The target is NrdH-redoxin from Planctomycetota, a small thioredoxin-fold redox protein; the sequence used here may be a single domain of it. The site is a mostly helical surface with an adjoining loop and strand, and the binder is a 114-residue nanobody (VHH).

Target sequence: MKVVLYSRKGCHLCENAEEMLLFHHPAAVTVDIDTAIELKQLYSLRVPVLVIDEQVALEGNFQEHEIVRCLKTLAK

Starting nanobody: QVQLVETGGGLVQPGGSLRLSCTASGFSLSDYVATWYRQAPGKQRELVAVINKSGSMTNYTDSVRGRFTISRDNTKNMVYLQMNSLKPEDTAVYYCNVAGLDSWGQGTQVTVSS

Computed backbone of the complex, before any changes:
Amino acid sequence: MKVVLYSRKGCHLCENAEEMLLFHHPAAVTVDIDTAIELKQLYSLRVPVLVIDEQVALEGNFQEHEIVRCLKTLAK
Amino acid sequence: QVQLVETGGGLVQPGGSLRLSCTASGFSLSDYVATWYRQAPGKQRELVAVINKSGSMTNYTDSVRGRFTISRDNTKNMVYLQMNSLKPEDTAVYYCNVAGLDSWGQGTQVTVSS
Repeated sequence: MKVVLYSRKGCHLCENAEEMLLFHHPAAVTVDIDTAIELKQLYSLRVPVLVIDEQVALEGNFQEHEIVRCLKTLAK
Repeated sequence: QVQLVETGGGLVQPGGSLRLSCTASGFSLSDYVATWYRQAPGKQRELVAVINKSGSMTNYTDSVRGRFTISRDNTKNMVYLQMNSLKPEDTAVYYCNVAGLDSWGQGTQVTVSS
């Protein structure tokens, strides 16, 4: 299971999502969208974006229980 | 440089206890979710325990739940793993890490042998 969180520095929703995600799935990778033009174009207005196995699972303002549900569903 | 150093491992009998310590340098541990992993010979490294930034939330892999306790002291830049009721299957090299950091120390060997 490949878990990626697209985020941006200075984004409070991103910081909260990152901590919640990393507590439940410490192997997750966080990606700063400002490191690549393609990522900015795709995600600038959508961060934080949780991508699991290359599919968008959650984006924007999502809660810890939604993260847990997604991880449990795909881990089984 | 970012560095994590694990100490406290050793040889212990089944049913015994050990306390592992992890000292962080080059960064503030309080900014990170912290973890303990272990790696037995010939196996992949596996997550053992996780603790959130404040230390208010913890979780464990099923095989250690109720026997191991992760804790942190952010004022000392340290994370701990208290291991009780140790079993031979707990024998491994134990590593601390922060979630999202791809830098690993040497770990500390824990050997549980009758």

On the target, Leu22, Phe23 and the loop residue Pro26 form a hydrophobic patch. The site also includes Glu15, Glu18, Glu19, His24 and Glu64 in helices, Ala27 in the loop and Thr30 in a strand. In the starting nanobody, numbered sequentially rather than by an antibody scheme, Val33 and Thr35 of CDR1, framework Leu47, Val50, Asn52, Lys53 and Met57 of CDR2, and Ala99 of CDR3 meet this surface.

All structures and outcomes here are computational predictions, not measurements, and real binding may differ. Each variant is built on the best design so far, called the current lead, and every substitution is in the nanobody.

S28T/M57R/G100K changes all three CDRs of the starting design. Ser28 has no steady target contact, Met57 packs against the target's Phe23, and Gly100 only grazes its Pro26. The binder bearing these substitutions is predicted to outperform the starting design and becomes the current lead. Arg57 keeps the Phe23 contact and adds a salt bridge to the target's Glu64, while Lys100 lies against the target's Glu18 and Leu22 and forms a salt bridge with Glu18. Thr28 stays out of contact, and Val50 and Ala99 lose their packing on Pro26. Long basic side chains plausibly suit a greasy patch bordered by glutamates, though this variant cannot apportion the credit.

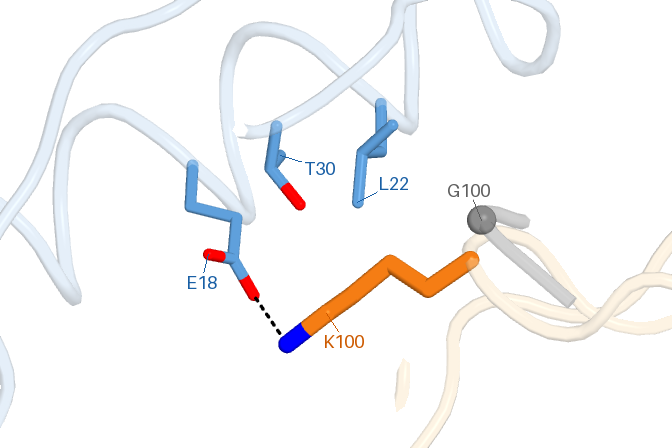
G100K beside the target's Glu18, Leu22 and Thr30, with the old side chain gray, the new one orange and target residues blue. These views use one predicted model apiece and draw its polar contacts as dashes; a bond that most other predictions lack is treated as absent in the text.

N52L/R57L/N59K replaces three CDR2 residues that all rest on the target's Phe23, with Arg57 also pairing with Glu64. Against the current lead, it is predicted to leave the nanobody a far poorer binder. No reliable pose emerges, so the new contacts are unknown. Leucine cannot make the Glu64 salt bridge, which may be part of the cost.

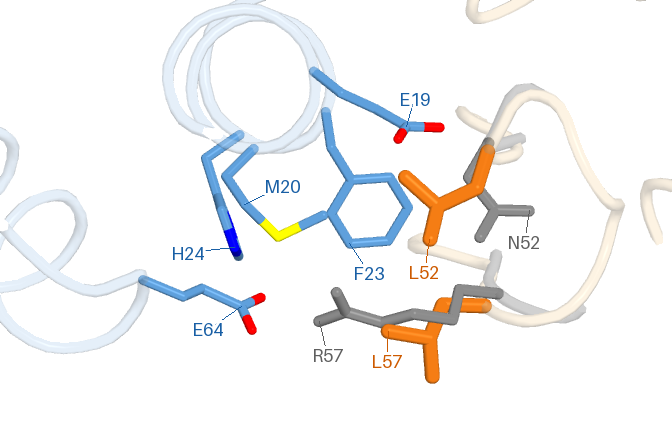
N52L and R57L with the target's Glu19, Met20, Phe23, His24 and Glu64.

Consider A34M, at a CDR1 position with no steady target contact. It is predicted to help binding, and the variant becomes the current lead. Met34 makes no steady contact either, but Val33 packs on the target's Glu19 and Ala99 on its Pro26, as in the starting design, while Lys100 loses its packing on Glu18 and keeps the salt bridge. This position usually points into a nanobody's core, so methionine may fill space there and settle the neighboring loops.

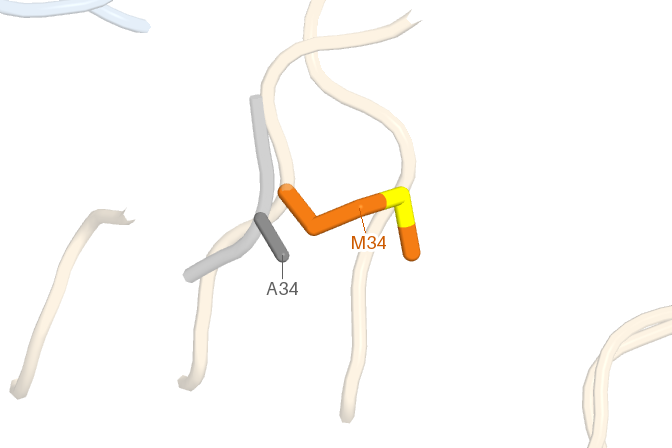
A34M, with no target residue close enough to be drawn.

V33F puts an aromatic ring in place of the CDR1 valine that sits against the target's Glu19 and Leu22. For this variant, we'd expect binding to be much weaker than the current lead's. The nanobody cannot be placed with confidence, perhaps because the ring needs more room than the target's helix leaves.

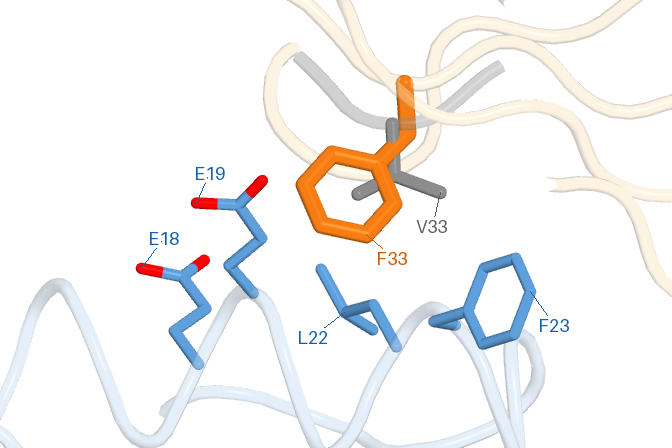
V33F with the target's Glu18, Glu19, Leu22 and Phe23.

T35P/R57S/A99G alters Thr35, which touches the target's Pro26; Arg57, which engages Phe23 and Glu64; and Ala99, which lies on Leu22 and Pro26. Engineered into the current lead, these substitutions greatly loosen predicted binding. Pro35 and Ser57 keep the respective contacts with Pro26 and Phe23, but the salt bridge is gone and Gly99 merely brushes Pro26. The lost charge, the lost methyl group and a proline in a strand could each contribute.

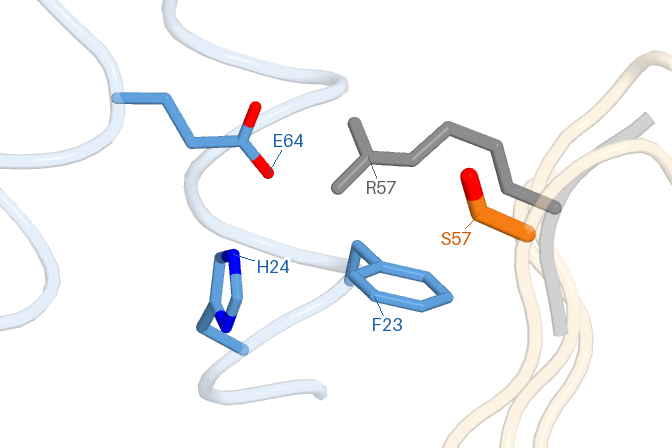
R57S with the target's Phe23, His24 and Glu64.

V33I/V50Y/R57Y exchanges Val33, on the target's Glu19 and Leu22, along with Val50 and Arg57, both on its Phe23, the arginine also reaching Glu64. The combination makes predicted binding far weaker and yields no trustworthy pose. Two tyrosines may crowd Phe23, and the effect of Ile33 cannot be separated from theirs.

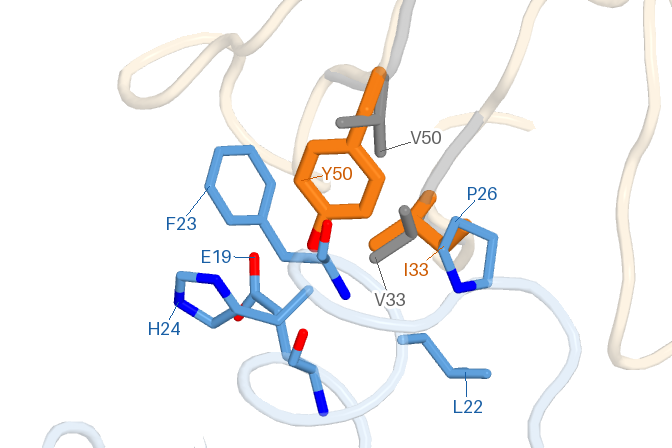
V50Y and V33I, laid onto the earlier design's pose, with the target's Glu19, Leu22, Phe23, His24 and Pro26.

M34A/A99T/K100G restores two starting residues and changes a third position. Met34 lies away from the target, Ala99 contacts the target's Leu22 and Pro26, and Lys100 contacts its Glu18 and Leu22. The binder bearing this set is predicted to underperform the current lead by a wide margin. Thr99 retains both of alanine's contacts and Ala34 has none, but Gly100 loses hold of the target. The missing salt bridge and Leu22 packing are the visible losses, although the other two substitutions may add to the cost.

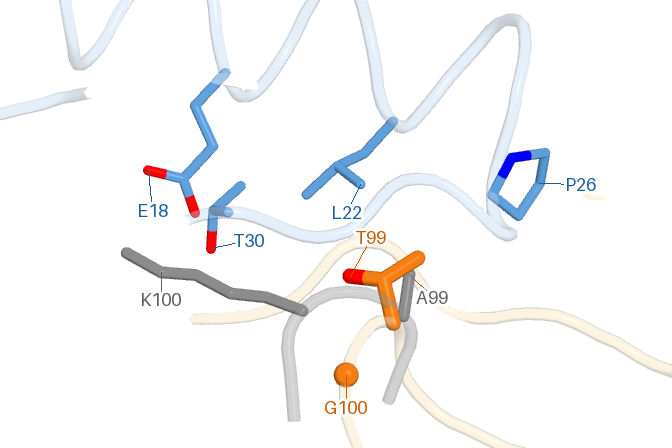
A99T and K100G with the target's Glu18, Leu22, Pro26 and Thr30.

K100T changes only the CDR3 lysine that pairs with the target's Glu18 and lies along Leu22. Against the current lead, it is predicted to leave a much poorer binder. Thr100 still touches Leu22 but forms no salt bridge, which suggests that packing alone is not enough here and that reaching Glu18 with a positive charge matters.

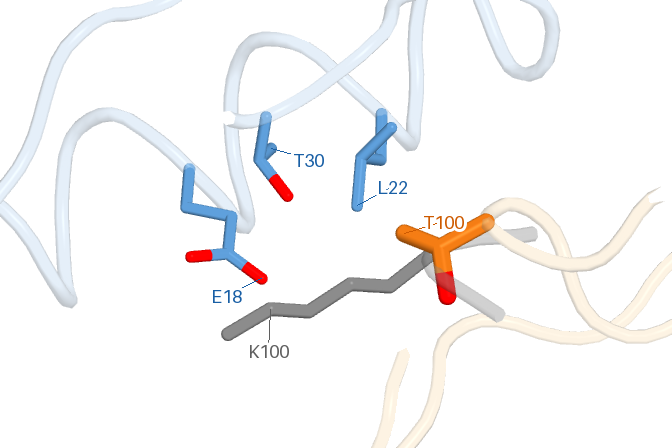
K100T with the target's Glu18, Leu22 and Thr30.

Take K100R, which swaps the same lysine, with its Glu18 and Leu22 contacts, for the other long basic residue. It is predicted to hurt binding, though less than threonine does. Arg100 keeps the salt bridge, packs against the target's Glu18 and Thr30 and hydrogen-bonds to Thr30, but it leaves Leu22. The new contacts apparently do not repay that loss: of the residues tried here, only lysine serves both Glu18 and Leu22.

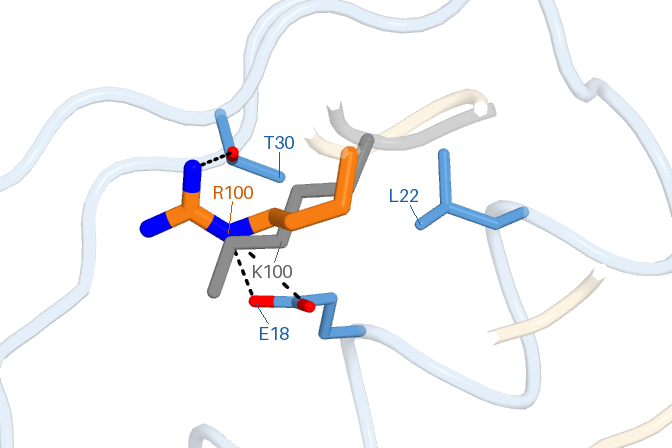
K100R with the target's Glu18, Leu22 and Thr30.

I51Y/K53N/A99M involves Ile51, at the fringe of the target's Phe23; Lys53, which packs on Glu19 and hydrogen-bonds to it through the backbone; and Ala99, over Leu22 and Pro26. For this variant, we'd expect far weaker binding than the current lead's. Its placement is too uncertain to read contacts from. Methionine may overfill the space at 99, and asparagine removes a positive charge near Glu19, but neither change is tested alone.

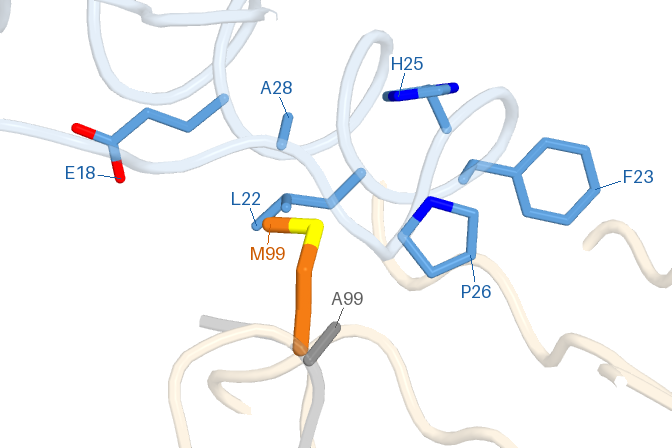
A99M, laid onto the earlier design's pose, with the target's Glu18, Leu22, Phe23, His25, Pro26 and Ala28.

D102N removes a negative charge from a CDR3 residue that has no steady contact with the target. Engineered into the current lead, it roughly preserves predicted binding, and the lead keeps Asp102. Asn102 also stays clear of the target, so the position is probably too far from the glutamates for its charge to matter much.

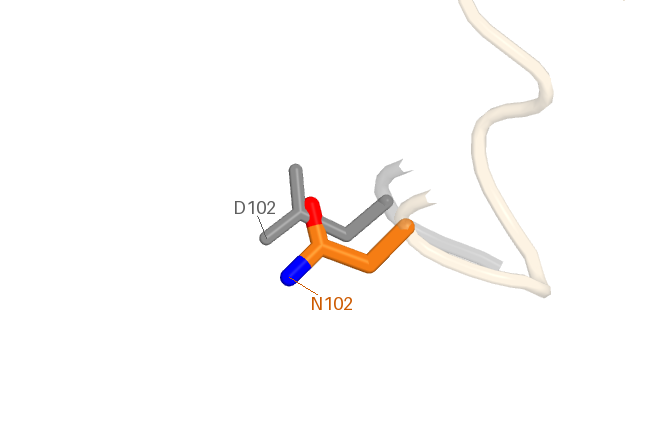
D102N, with no target residue near enough to be drawn.

R57H replaces the arginine that spans the target's Phe23 and Glu64. It makes predicted binding weaker. His57 still packs on Phe23, but being shorter and mostly neutral it forms no salt bridge. As a single substitution, it supports the inference that the link to Glu64 is valuable in itself.

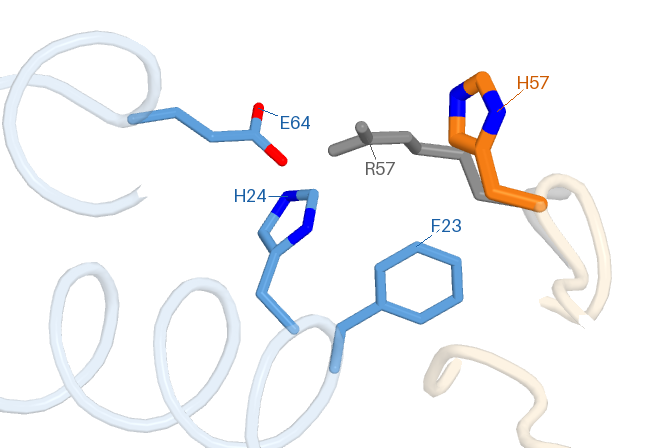
R57H with the target's Phe23, His24 and Glu64.

V50F places a ring where Val50 of CDR2 meets the target's Phe23. The binder bearing it is predicted to fall far short of the current lead, and no dependable pose is found. Pairing two aromatic rings can be favorable, but only with space for both, and this position probably lacks it.

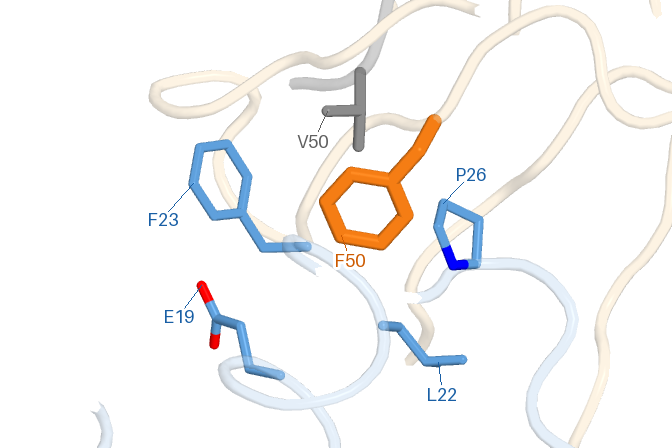
V50F with the target's Glu19, Leu22, Phe23 and Pro26.

R57Y, this time alone, trades the arginine on the target's Phe23 and Glu64 for tyrosine. Against the current lead, it is predicted to leave a far poorer binder, with no well-defined pose. Tyrosine lacks the charge, as histidine largely does, and its greater bulk may explain the larger penalty. This substitution could by itself account for the outcome of V33I/V50Y/R57Y.

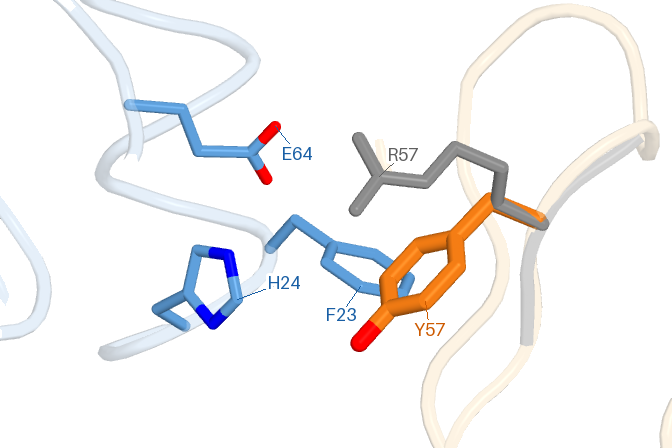
R57Y, laid onto the earlier design's pose, with the target's Phe23, His24 and Glu64.

Consider M34A/K100G/D102N, in which only Lys100 starts out in steady contact with the target, at Glu18 and Leu22. It is predicted to hurt binding. Gly100 just skims the target's Pro26, Ala34 and Asn102 make no steady contact, and Val33 loses its packing on Glu19. Since D102N alone changes little, the two reversions are the likely cause. The drop is smaller than for M34A/A99T/K100G, hinting that Thr99 carries a cost, and also smaller than for K100T, which the contacts do not explain.

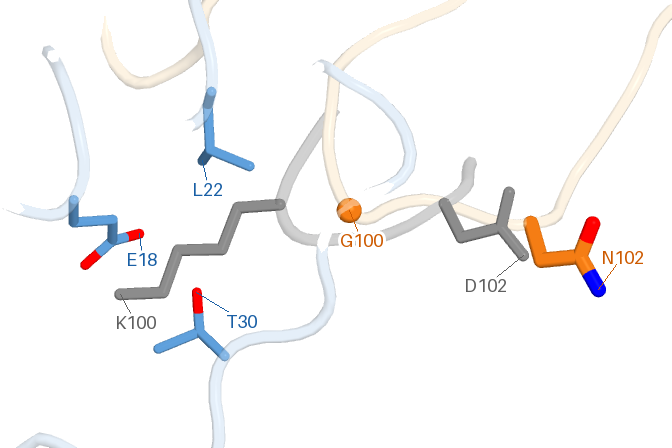
K100G and D102N with the target's Glu18, Leu22 and Thr30.

V33W introduces the largest side chain where valine meets the target's Glu19 and Leu22. For this variant, we'd expect binding to be much weaker than the current lead's. Trp33 contacts Glu18 as well as Glu19 and Leu22, and the pose shifts: Val50 reaches the target's Leu22, Asn59 hydrogen-bonds to its Phe23 backbone, and Lys100 touches its Glu15. However, Thr35 leaves Pro26, and Lys53 loses both its packing and its hydrogen bond with Glu19. Together with V33F, this suggests that a large ring here pushes the nanobody out of its preferred seat.

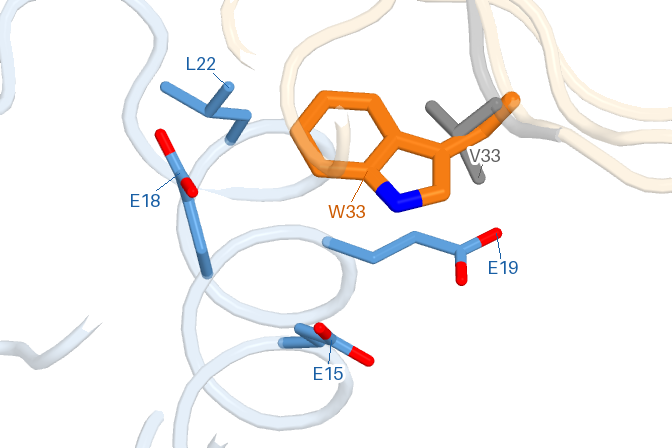
V33W, with the old binder laid onto the new pose, beside the target's Glu15, Glu18, Glu19 and Leu22.

M34A/R57P/A99T changes Met34, which is off the interface; Arg57, on the target's Phe23 and Glu64; and Ala99, on its Leu22 and Pro26. Engineered into the current lead, the set sharply loosens predicted binding and leaves the pose unresolved. Proline removes the charge and may distort CDR2, while reverting Met34 presumably gives up the earlier gain; the individual shares are unknown.

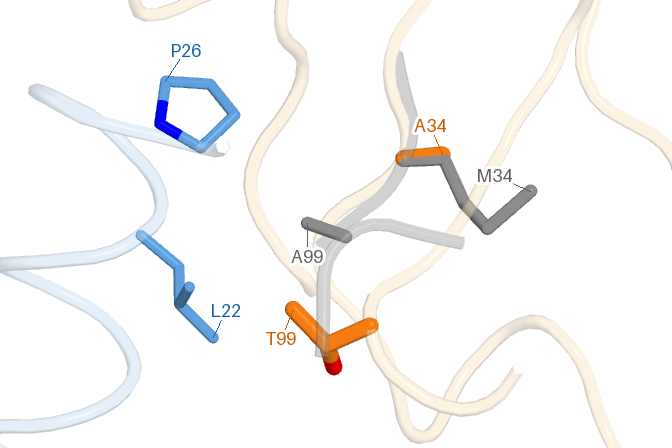
A99T and M34A, laid onto the earlier design's pose, with the target's Leu22 and Pro26.

V50I adds a single carbon to the valine resting on the target's Phe23. It makes predicted binding weaker, though less so than V50F. Ile50 touches Pro26 as well as Phe23, and Lys100 regains packing on the target's Glu18, but Val33 loses Glu19. Even modest extra bulk here may tilt the nanobody away from its best fit.

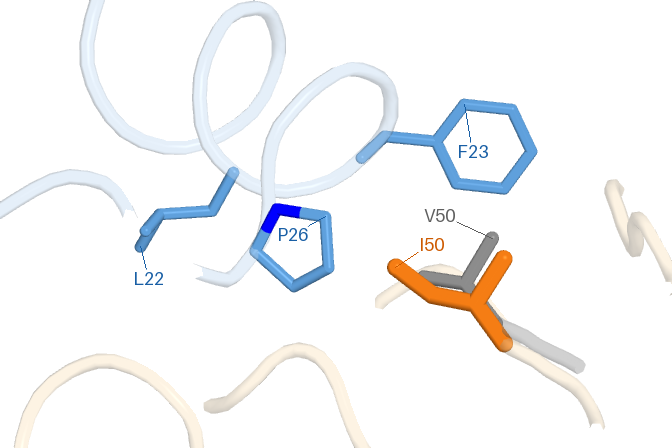
V50I with the target's Leu22, Phe23 and Pro26.

The best design overall is the starting nanobody with S28T/A34M/M57R/G100K. It is predicted to bind far better than the starting design, with moderate confidence in the modelled interface.

Final nanobody: QVQLVETGGGLVQPGGSLRLSCTASGFTLSDYVMTWYRQAPGKQRELVAVINKSGSRTNYTDSVRGRFTISRDNTKNMVYLQMNSLKPEDTAVYYCNVAKLDSWGQGTQVTVSS

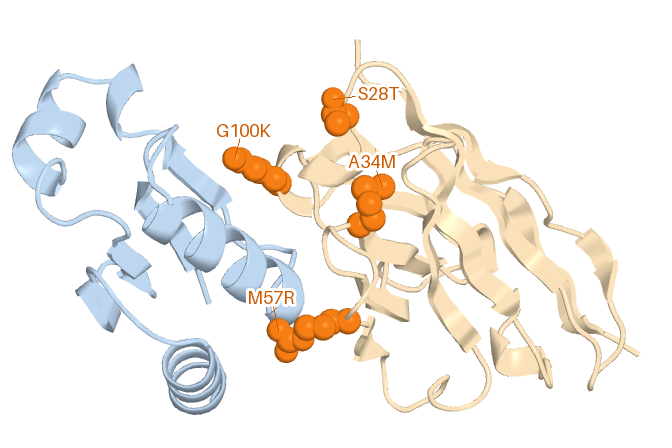
The whole final complex, with the target pale blue, the binder pale orange and the side chains that differ from the start as orange spheres.

The predictions favor a binder that covers the target's Leu22, Phe23 and Pro26 with compact side chains and reaches the flanking glutamates with long basic ones. In this nanobody, Val33 and Ala99 cover Leu22; Val50, Asn52 and Asn59 surround Phe23; Thr35, Leu47 and Ala99 meet Pro26; and Lys53 and Val33 hold Glu19. Two positions combine packing with a salt bridge: 57 favors arginine, which lies on Phe23 and pairs with Glu64, and 100 favors lysine, which lies on Leu22 and pairs with Glu18. Behind the interface, methionine is preferred to alanine at 34, while aspartate and asparagine do about equally well at 102.

The changes to avoid, by these predictions, are aromatic rings at 33, 50 or 57, even slight enlargement of Val50, and loss of the positive charge at 57 or 100. Keeping Ala99 is the cautious choice, although its replacements appear only in combinations. Extra contacts are a poor guide on this surface when they cost the existing hold on the target's Glu19 or Leu22.